# Shaping a minibinder against the ribonuclease VapC

The starting design was a 66-residue minibinder that rested its second helix, two strands and neighbouring loops against the bacterial ribonuclease VapC. Every structure and outcome described here was computed, and none was measured.

Target sequence: MVAARYLLDTNVLSEPIRPQPNAALMRRLDAHQERIATASIVIHELTYGLERLPPSRKRRLIEAYLDELLASSLRVFPYDTEAARWHARERARLERAGLTPSYRGAEIAAIARTRNLVLVTANVADFQQISGLEIESWLQE

Starting binder: SEAEELLAIARRIFAEHGLAGVEVTVTRMGFPFARSSSPSGEPTDDELEAQAEATREVMRRARARR

Structure prediction before any mutation:
Amino acid sequence: MVAARYLLDTNVLSEPIRPQPNAALMRRLDAHQERIATASIVIHELTYGLERLPPSRKRRLIEAYLDELLASSLRVFPYDTEAARWHARERARLERAGLTPSYRGAEIAAIARTRNLVLVTANVADFQQISGLEIESWLQE
Amino acid sequence: SEAEELLAIARRIFAEHGLAGVEVTVTRMGFPFARSSSPSGEPTDDELEAQAEATREVMRRARARR
């Protein structure tokens, strides 16, 4: 089994079911399929989004995708004790510096940081405050 | 090949929903998708149904081959 390299946020993991998926991002997902992972908080967000939807054809598509994704070999990393402790320390550091970190962004970042993964996101600016985090956007090239 | 087989399955499913003319692709992970034919870019009901069915069938088959 090849080691995970890339941790995908919710928006990146959801790209295949968007009405018009970004072609560069889809190529990167395909090229790196053996090295991608996501986080339990992303599964939380996808499941919550699904459960809020009334019965609809769109809901059935999202449900189909999530079901098959969870049945696959996709690695899902937990928000464990190491990530939580790092998160708390980083949150305190940012607050002392006068910054207001996003709670959900900080959890995904903590998982990526403590597991030495590259966070893949379209929202690079949201994570620039976080020390030592490798970030990639797959929206280009 | 496996890629050609998965694509053929996805295209057949879209055709069964009246969407034979829609351009369909499948990633190596087995994600079938199609660009919406509607002017707004928002998928039609038939496109959503076809994509949901193709997602379950194609992703399951791709997973079984690994």

The binder's second helix lay along a target helix that changed charge from one end to the other. Binder D45 and E49 faced the positive end, around target R57, while binder R56 and R63 faced the negative end, around target E68. Between these ends, binder A52, T55 and M59 covered target L61, A64 and Y65.

Alongside, binder F31 and F33 reached from the second strand to target P16, P21, M26 and Y65. The loop carrying binder R28 and M29 made backbone hydrogen bonds to target D30 and Q33.

Each variant carried one swap and was compared with the parent sequence, meaning the best design up to that point.

## The charged residues of the second helix

The first variant, E49->K, reversed the charge of a binder glutamate that formed salt bridges with target R57 and R60. It was predicted to bind far more weakly, and no reliable bound arrangement emerged. Lysine probably turned attraction to those arginines into repulsion.

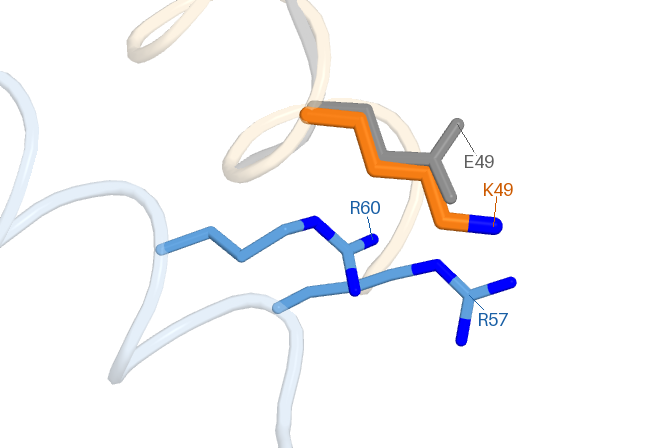
E49->K laid onto the parent's pose, with the old side chain in gray, the new one in orange, and target R57 and R60 in blue. Each close-up shows one of several predicted models, with close polar atoms joined by dashes; the discussion ignores those that don't recur across predictions.

Near the other end of the helix, R63->K exchanged one positive side chain for another. The arginine had paired with target E68 and leaned against target A71 and S72. Predicted binding was sharply reduced, and the binder's placement became uncertain. Charge alone was apparently not enough: lysine is shorter and lacks arginine's flat guanidinium group, which can donate several hydrogen bonds at once.

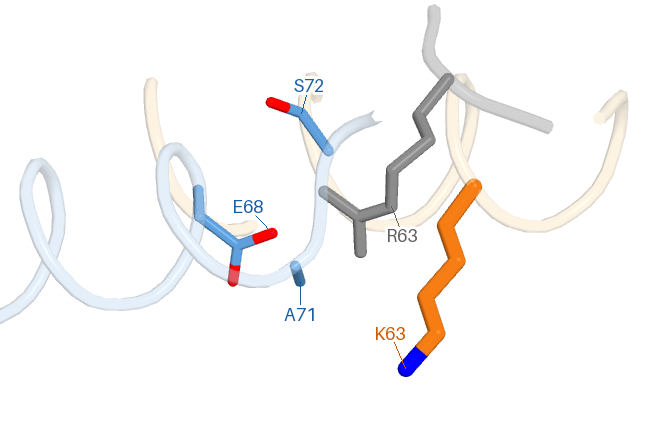
R63->K superimposed on the parent's pose, beside target E68, A71 and S72.

R56->E put an acid in the middle of the helix, where arginine had touched target A64 and formed salt bridges with target D67 and E68. The modelled interaction got much weaker, leaving no trustworthy pose to inspect. A negative charge facing two target acids was the likely cause.

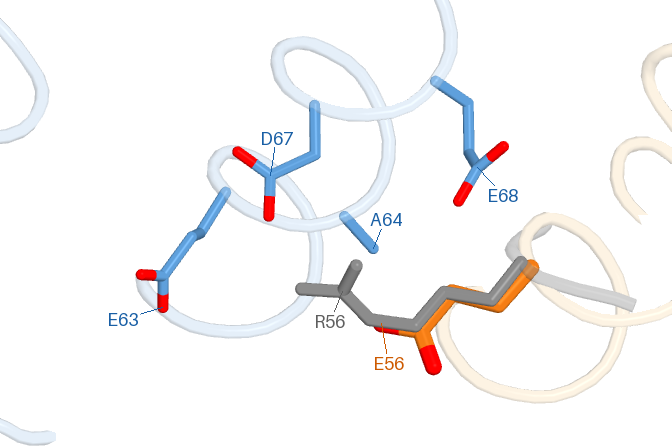
R56->E laid onto the parent's pose, with target E63, A64, D67 and E68.

R56->H offered histidine to the same acids, target D67 and E68. This variant came out behind in the prediction and could not be placed with confidence. Histidine is shorter than arginine and mostly uncharged at neutral pH, so it probably gave up the salt bridges without adding repulsion, which would fit a smaller loss than with glutamate.

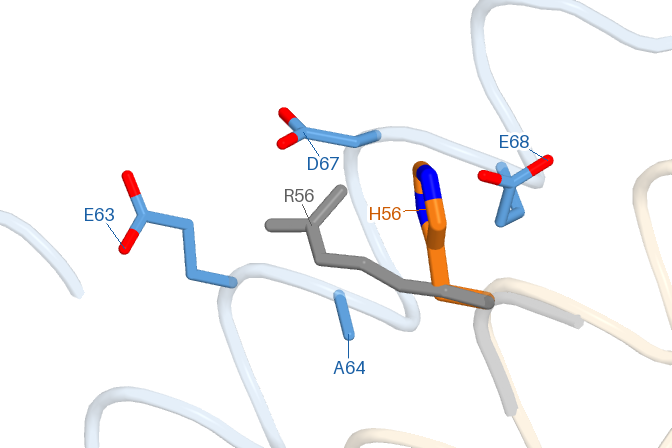
R56->H near target E63, A64, D67 and E68.

## Packing and charge along the loop and helix

In the loop after the first strand, M29->R replaced a methionine that nestled against target Q33 and I36 and made a backbone hydrogen bond to that glutamine. The swap was predicted to diminish binding greatly, and the complex had no well-defined geometry. Arginine's broad, charged tip may have been a poor match for a space occupied by a slender, neutral side chain.

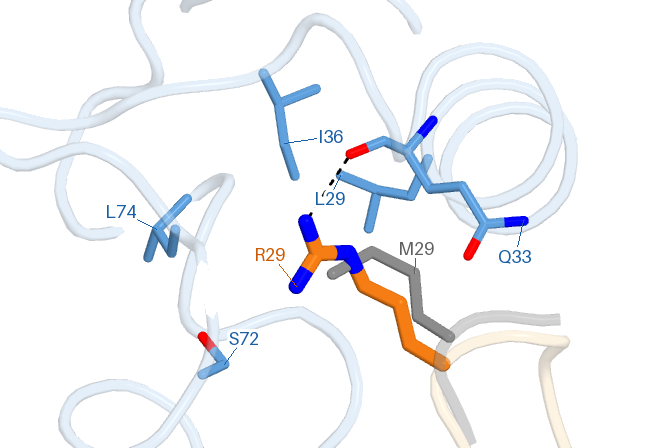
M29->R among target L29, Q33, I36, S72 and L74.

L48->Q made a position early in the second helix polar. The leucine had lain against target R57 and K58. The variant was predicted to bind more weakly, and its new contacts were uncertain. Arginine and lysine carry their charges on long hydrocarbon stems, which leucine probably covered better than glutamine could.

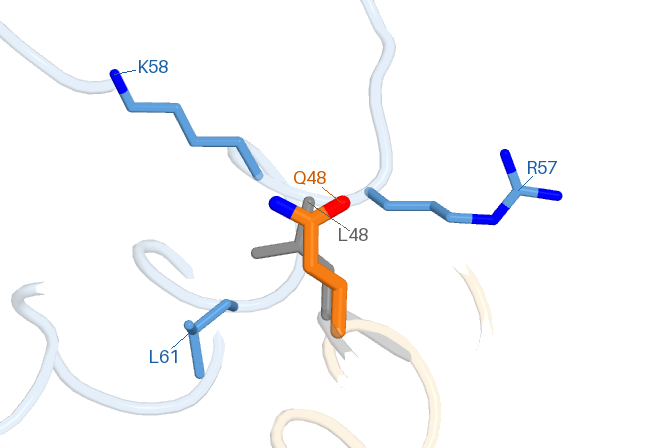
L48->Q beside target R57, K58 and L61.

One helical turn along, A52->M enlarged a small residue that touched target L61. Predicted binding was reduced. The methionine reached target R60 as well as L61, and binder R35 gained a hydrogen bond to target Q20, but binder R56 lost its packing against target D67. The extra bulk may have disturbed the seating of the helix, a reminder that touching more of a target need not help.

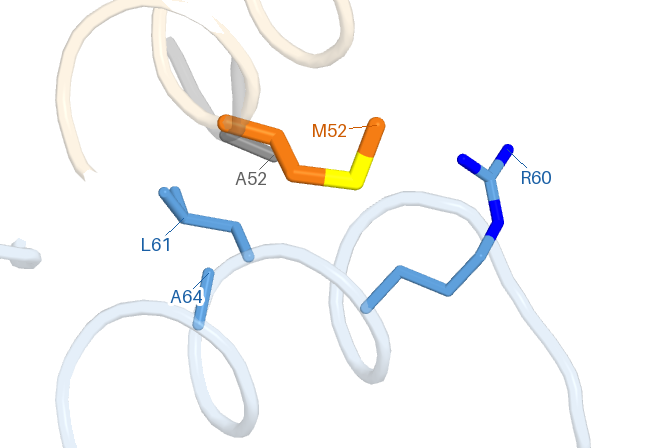
A52->M with target R60, L61 and A64.

M59->Y introduced an aromatic ring later in the helix, where methionine had rested on target Y65 and E68. The modelled interaction got weaker, with no dependable placement for the binder. A rigid ring may have been harder to accommodate between the helices than a flexible chain.

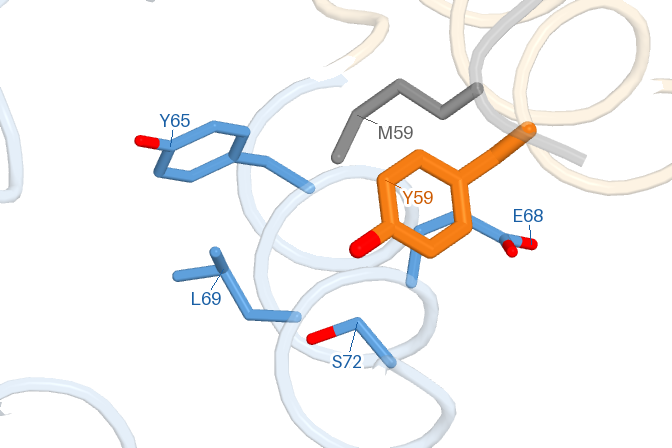
M59->Y near target Y65, E68, L69 and S72.

R63->S trimmed the arginine that spanned target E68, A71 and S72 down to a small polar residue. The variant came out far behind in the prediction, and its bound position was unresolved. Serine has neither the charge nor the reach for that salt bridge. Together with the lysine result, this suggested a need for arginine's particular length and shape.

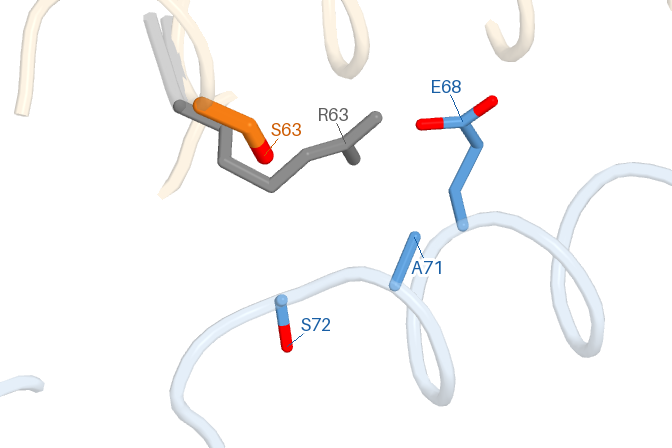
R63->S opposite target E68, A71 and S72.

Back in the loop, M29->Q placed a neutral side chain of similar length where methionine met target Q33 and I36. It was predicted to bind much more weakly, without a convincing pose. Added charge could therefore not be the whole problem at this position. A polar amide probably failed to reproduce methionine's fit.

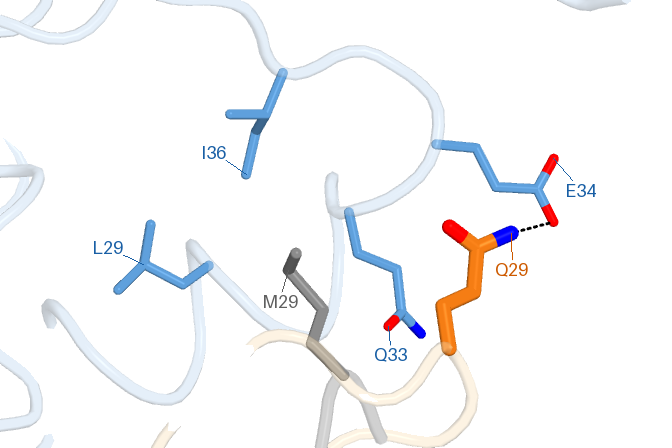
M29->Q among target L29, Q33, E34 and I36.

L48->D brought a negative charge to the leucine's site beside target R57 and K58. Despite the apparent charge match, predicted binding was greatly reduced, and the model could not seat the binder reliably. Both polar replacements pointed to the value of nonpolar packing here. Aspartate, shorter than glutamine and costlier to strip of water, was plausibly the poorer substitute.

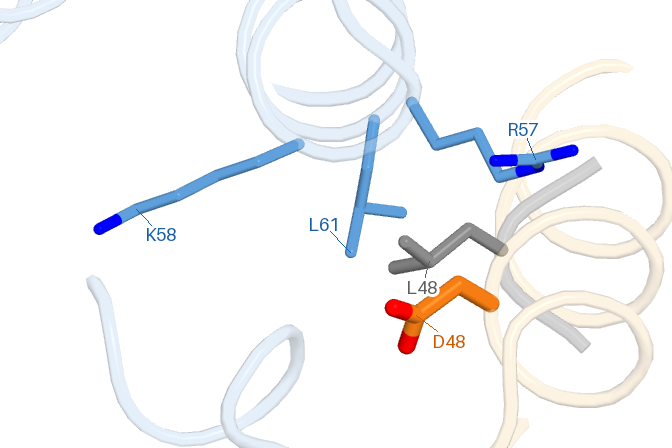
L48->D next to target R57, K58 and L61.

E49->Y traded the glutamate that paired with target R57 and R60 for a neutral aromatic residue. This was predicted to diminish binding, and no firm set of contacts emerged. Tyrosine can stack against arginine, but that apparently did not make up for the salt bridges. Removing the charge cost less than reversing it had.

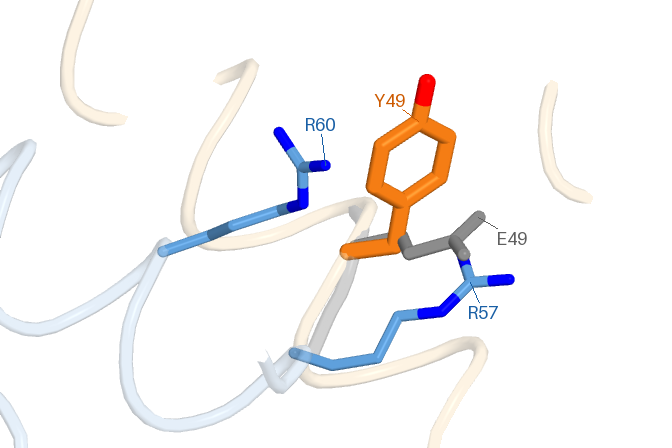
E49->Y facing target R57 and R60.

## The target's proline-rich loop and the neighbouring helices

R35->E reversed a charge in a binder loop, at a residue that only grazed target Q20 and P21. The variant was predicted to bind more tightly and became the parent sequence. The glutamate itself made no lasting contact with the target. Elsewhere, binder M29 gained a backbone hydrogen bond to target D30, while binder R56 lost its packing against target D67 and its salt bridge with target E68. These contacts did not explain the gain, although a longer-range effect of charge was possible.

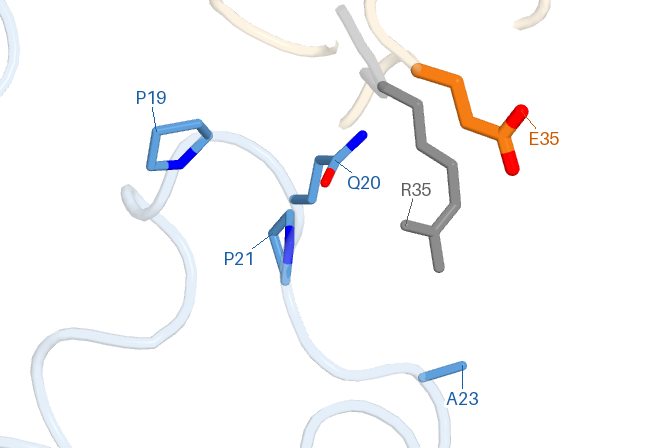
R35->E near target P19, Q20, P21 and A23.

With E35 in place, R63->K was tried again at the end of the binder's helix, where arginine still engaged target E68, A71 and S72. The modelled interaction once more got far weaker, and the pose was unreliable. The apparent need for a guanidinium group thus held in both backgrounds.

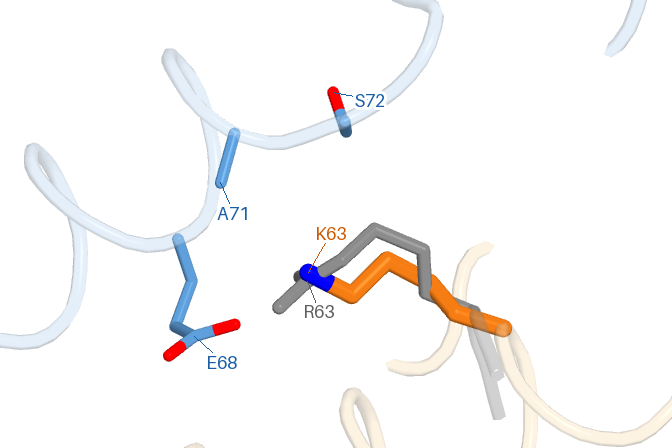
R63->K beside target E68, A71 and S72.

On the second strand, F33->Y added a hydroxyl to a ring that touched target P21 in the parent sequence. The swap was predicted to boost binding greatly and was carried forward with E35.

The tyrosine settled against target M26. Binder R28 gained packing against target Q33, and binder R56 recovered its lost contacts with target D67 and E68. In exchange, binder M29 lost its backbone hydrogen bond to target D30 and its contact with target I36, and binder M59 parted from target Y65. The hydroxyl may have suited a partly exposed edge and shifted the fit, but no new hydrogen bond from it accounted for so large a gain.

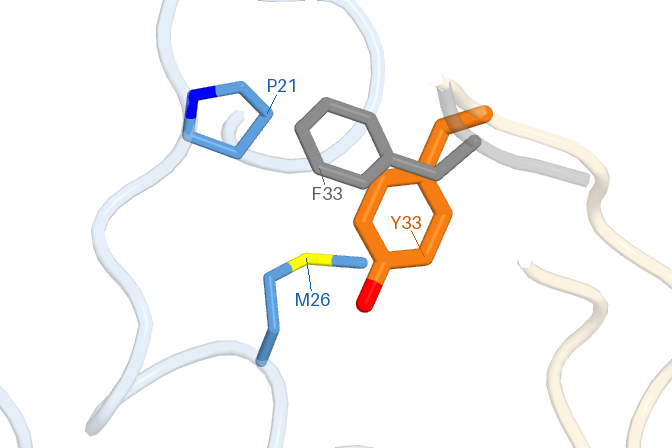
F33->Y with target P21 and M26.

P43->F placed a large aromatic side chain in the loop before the second helix, where proline had contacted only target P19. Predicted binding was improved, and the swap joined E35 and Y33 in the parent sequence. Phenylalanine spread across target I17, R18, P19 and L61, linking the target's loop to its helix. Binder S36 also gained packing and a backbone-to-backbone hydrogen bond with target P19, plus a backbone hydrogen bond to target Q20. The ring probably filled available nonpolar space, and removing proline's constraint may have let the binder's loop settle closer.

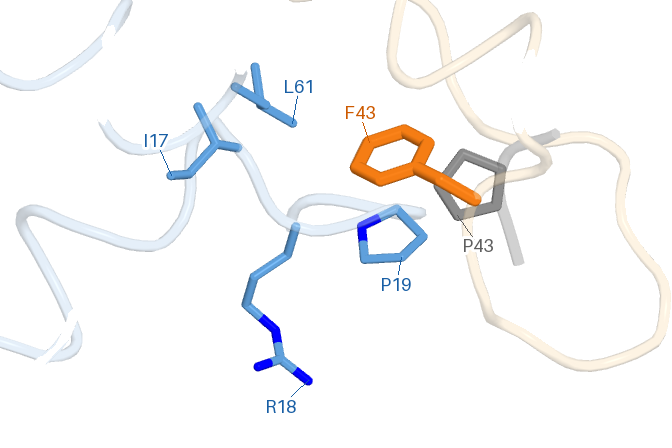
P43->F among target I17, R18, P19 and L61.

In the middle of the helix, T55->L substituted a larger, nonpolar residue for a threonine lying against target A64 and Y65. Predicted binding was essentially unchanged, so the parent sequence kept threonine. Leucine touched the same residues, while binder R28 lost its packing against target Q33. The added hydrocarbon seemed to find little more to grip.

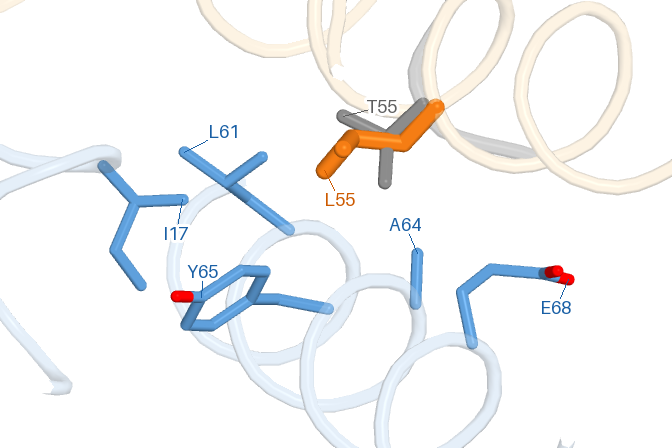
T55->L with target I17, L61, A64, Y65 and E68.

M29->L exchanged one nonpolar loop residue for another. By this stage, the methionine's only steady contact was its backbone hydrogen bond to target Q33. The variant came out far behind in the prediction, with no credible bound arrangement. That contact did not explain the loss, since leucine has the same backbone. Considering arginine and glutamine too, the position may have depended on a side chain that was at once nonpolar, unbranched and flexible.

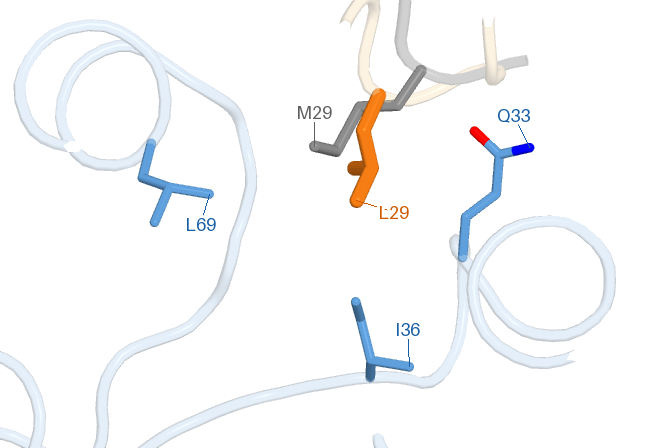
M29->L near target Q33, I36 and L69.

## The interface as a whole

The best design overall carried R35->E + F33->Y + P43->F. It was predicted to bind far more tightly than the starting design, and its interface was modelled with confidence.

Final binder: SEAEELLAIARRIFAEHGLAGVEVTVTRMGFPYAESSSPSGEFTDDELEAQAEATREVMRRARARR

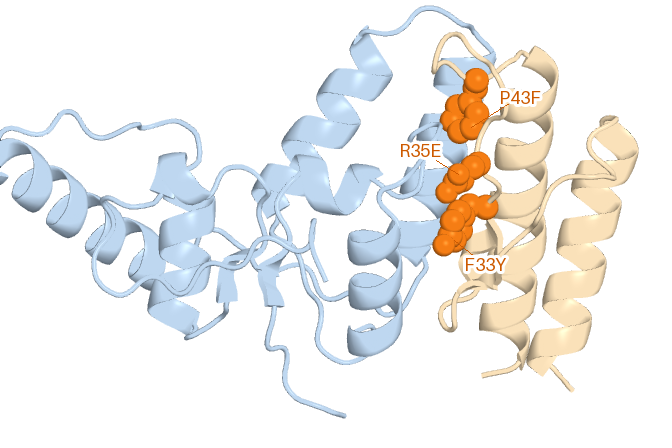
The whole final complex, with the target in pale blue, the binder in pale orange, and the side chains that differ from the start as orange spheres.

Along the target's helix, the predictions favored matched charges around a snug middle. That meant glutamate at binder position 49, facing target R57, and arginines at binder positions 56 and 63, facing the acidic patch of target D67 and E68. Binder D45 and R60 also formed salt bridges in the final model, though neither was varied. For packing, the preferred binder residues were leucine at 48, a small alanine at 52 and a flexible methionine at 59, while position 55 accepted threonine or leucine.

Around the target's proline-rich loop, the predictions favored aromatic rings: binder Y33 against target P21 and M26, and binder F43 spanning target I17, P19 and L61, accompanied by the unvaried binder F31. They also preferred glutamate to arginine at binder position 35, and methionine to every alternative tried at 29, beside target Q33.

On this computed evidence, the binder changes to avoid were lost or reversed charges at 49 and 56, polar residues at 48, and extra bulk at 52 or 59. Even the conservative-looking R63->K and M29->L carried large predicted penalties.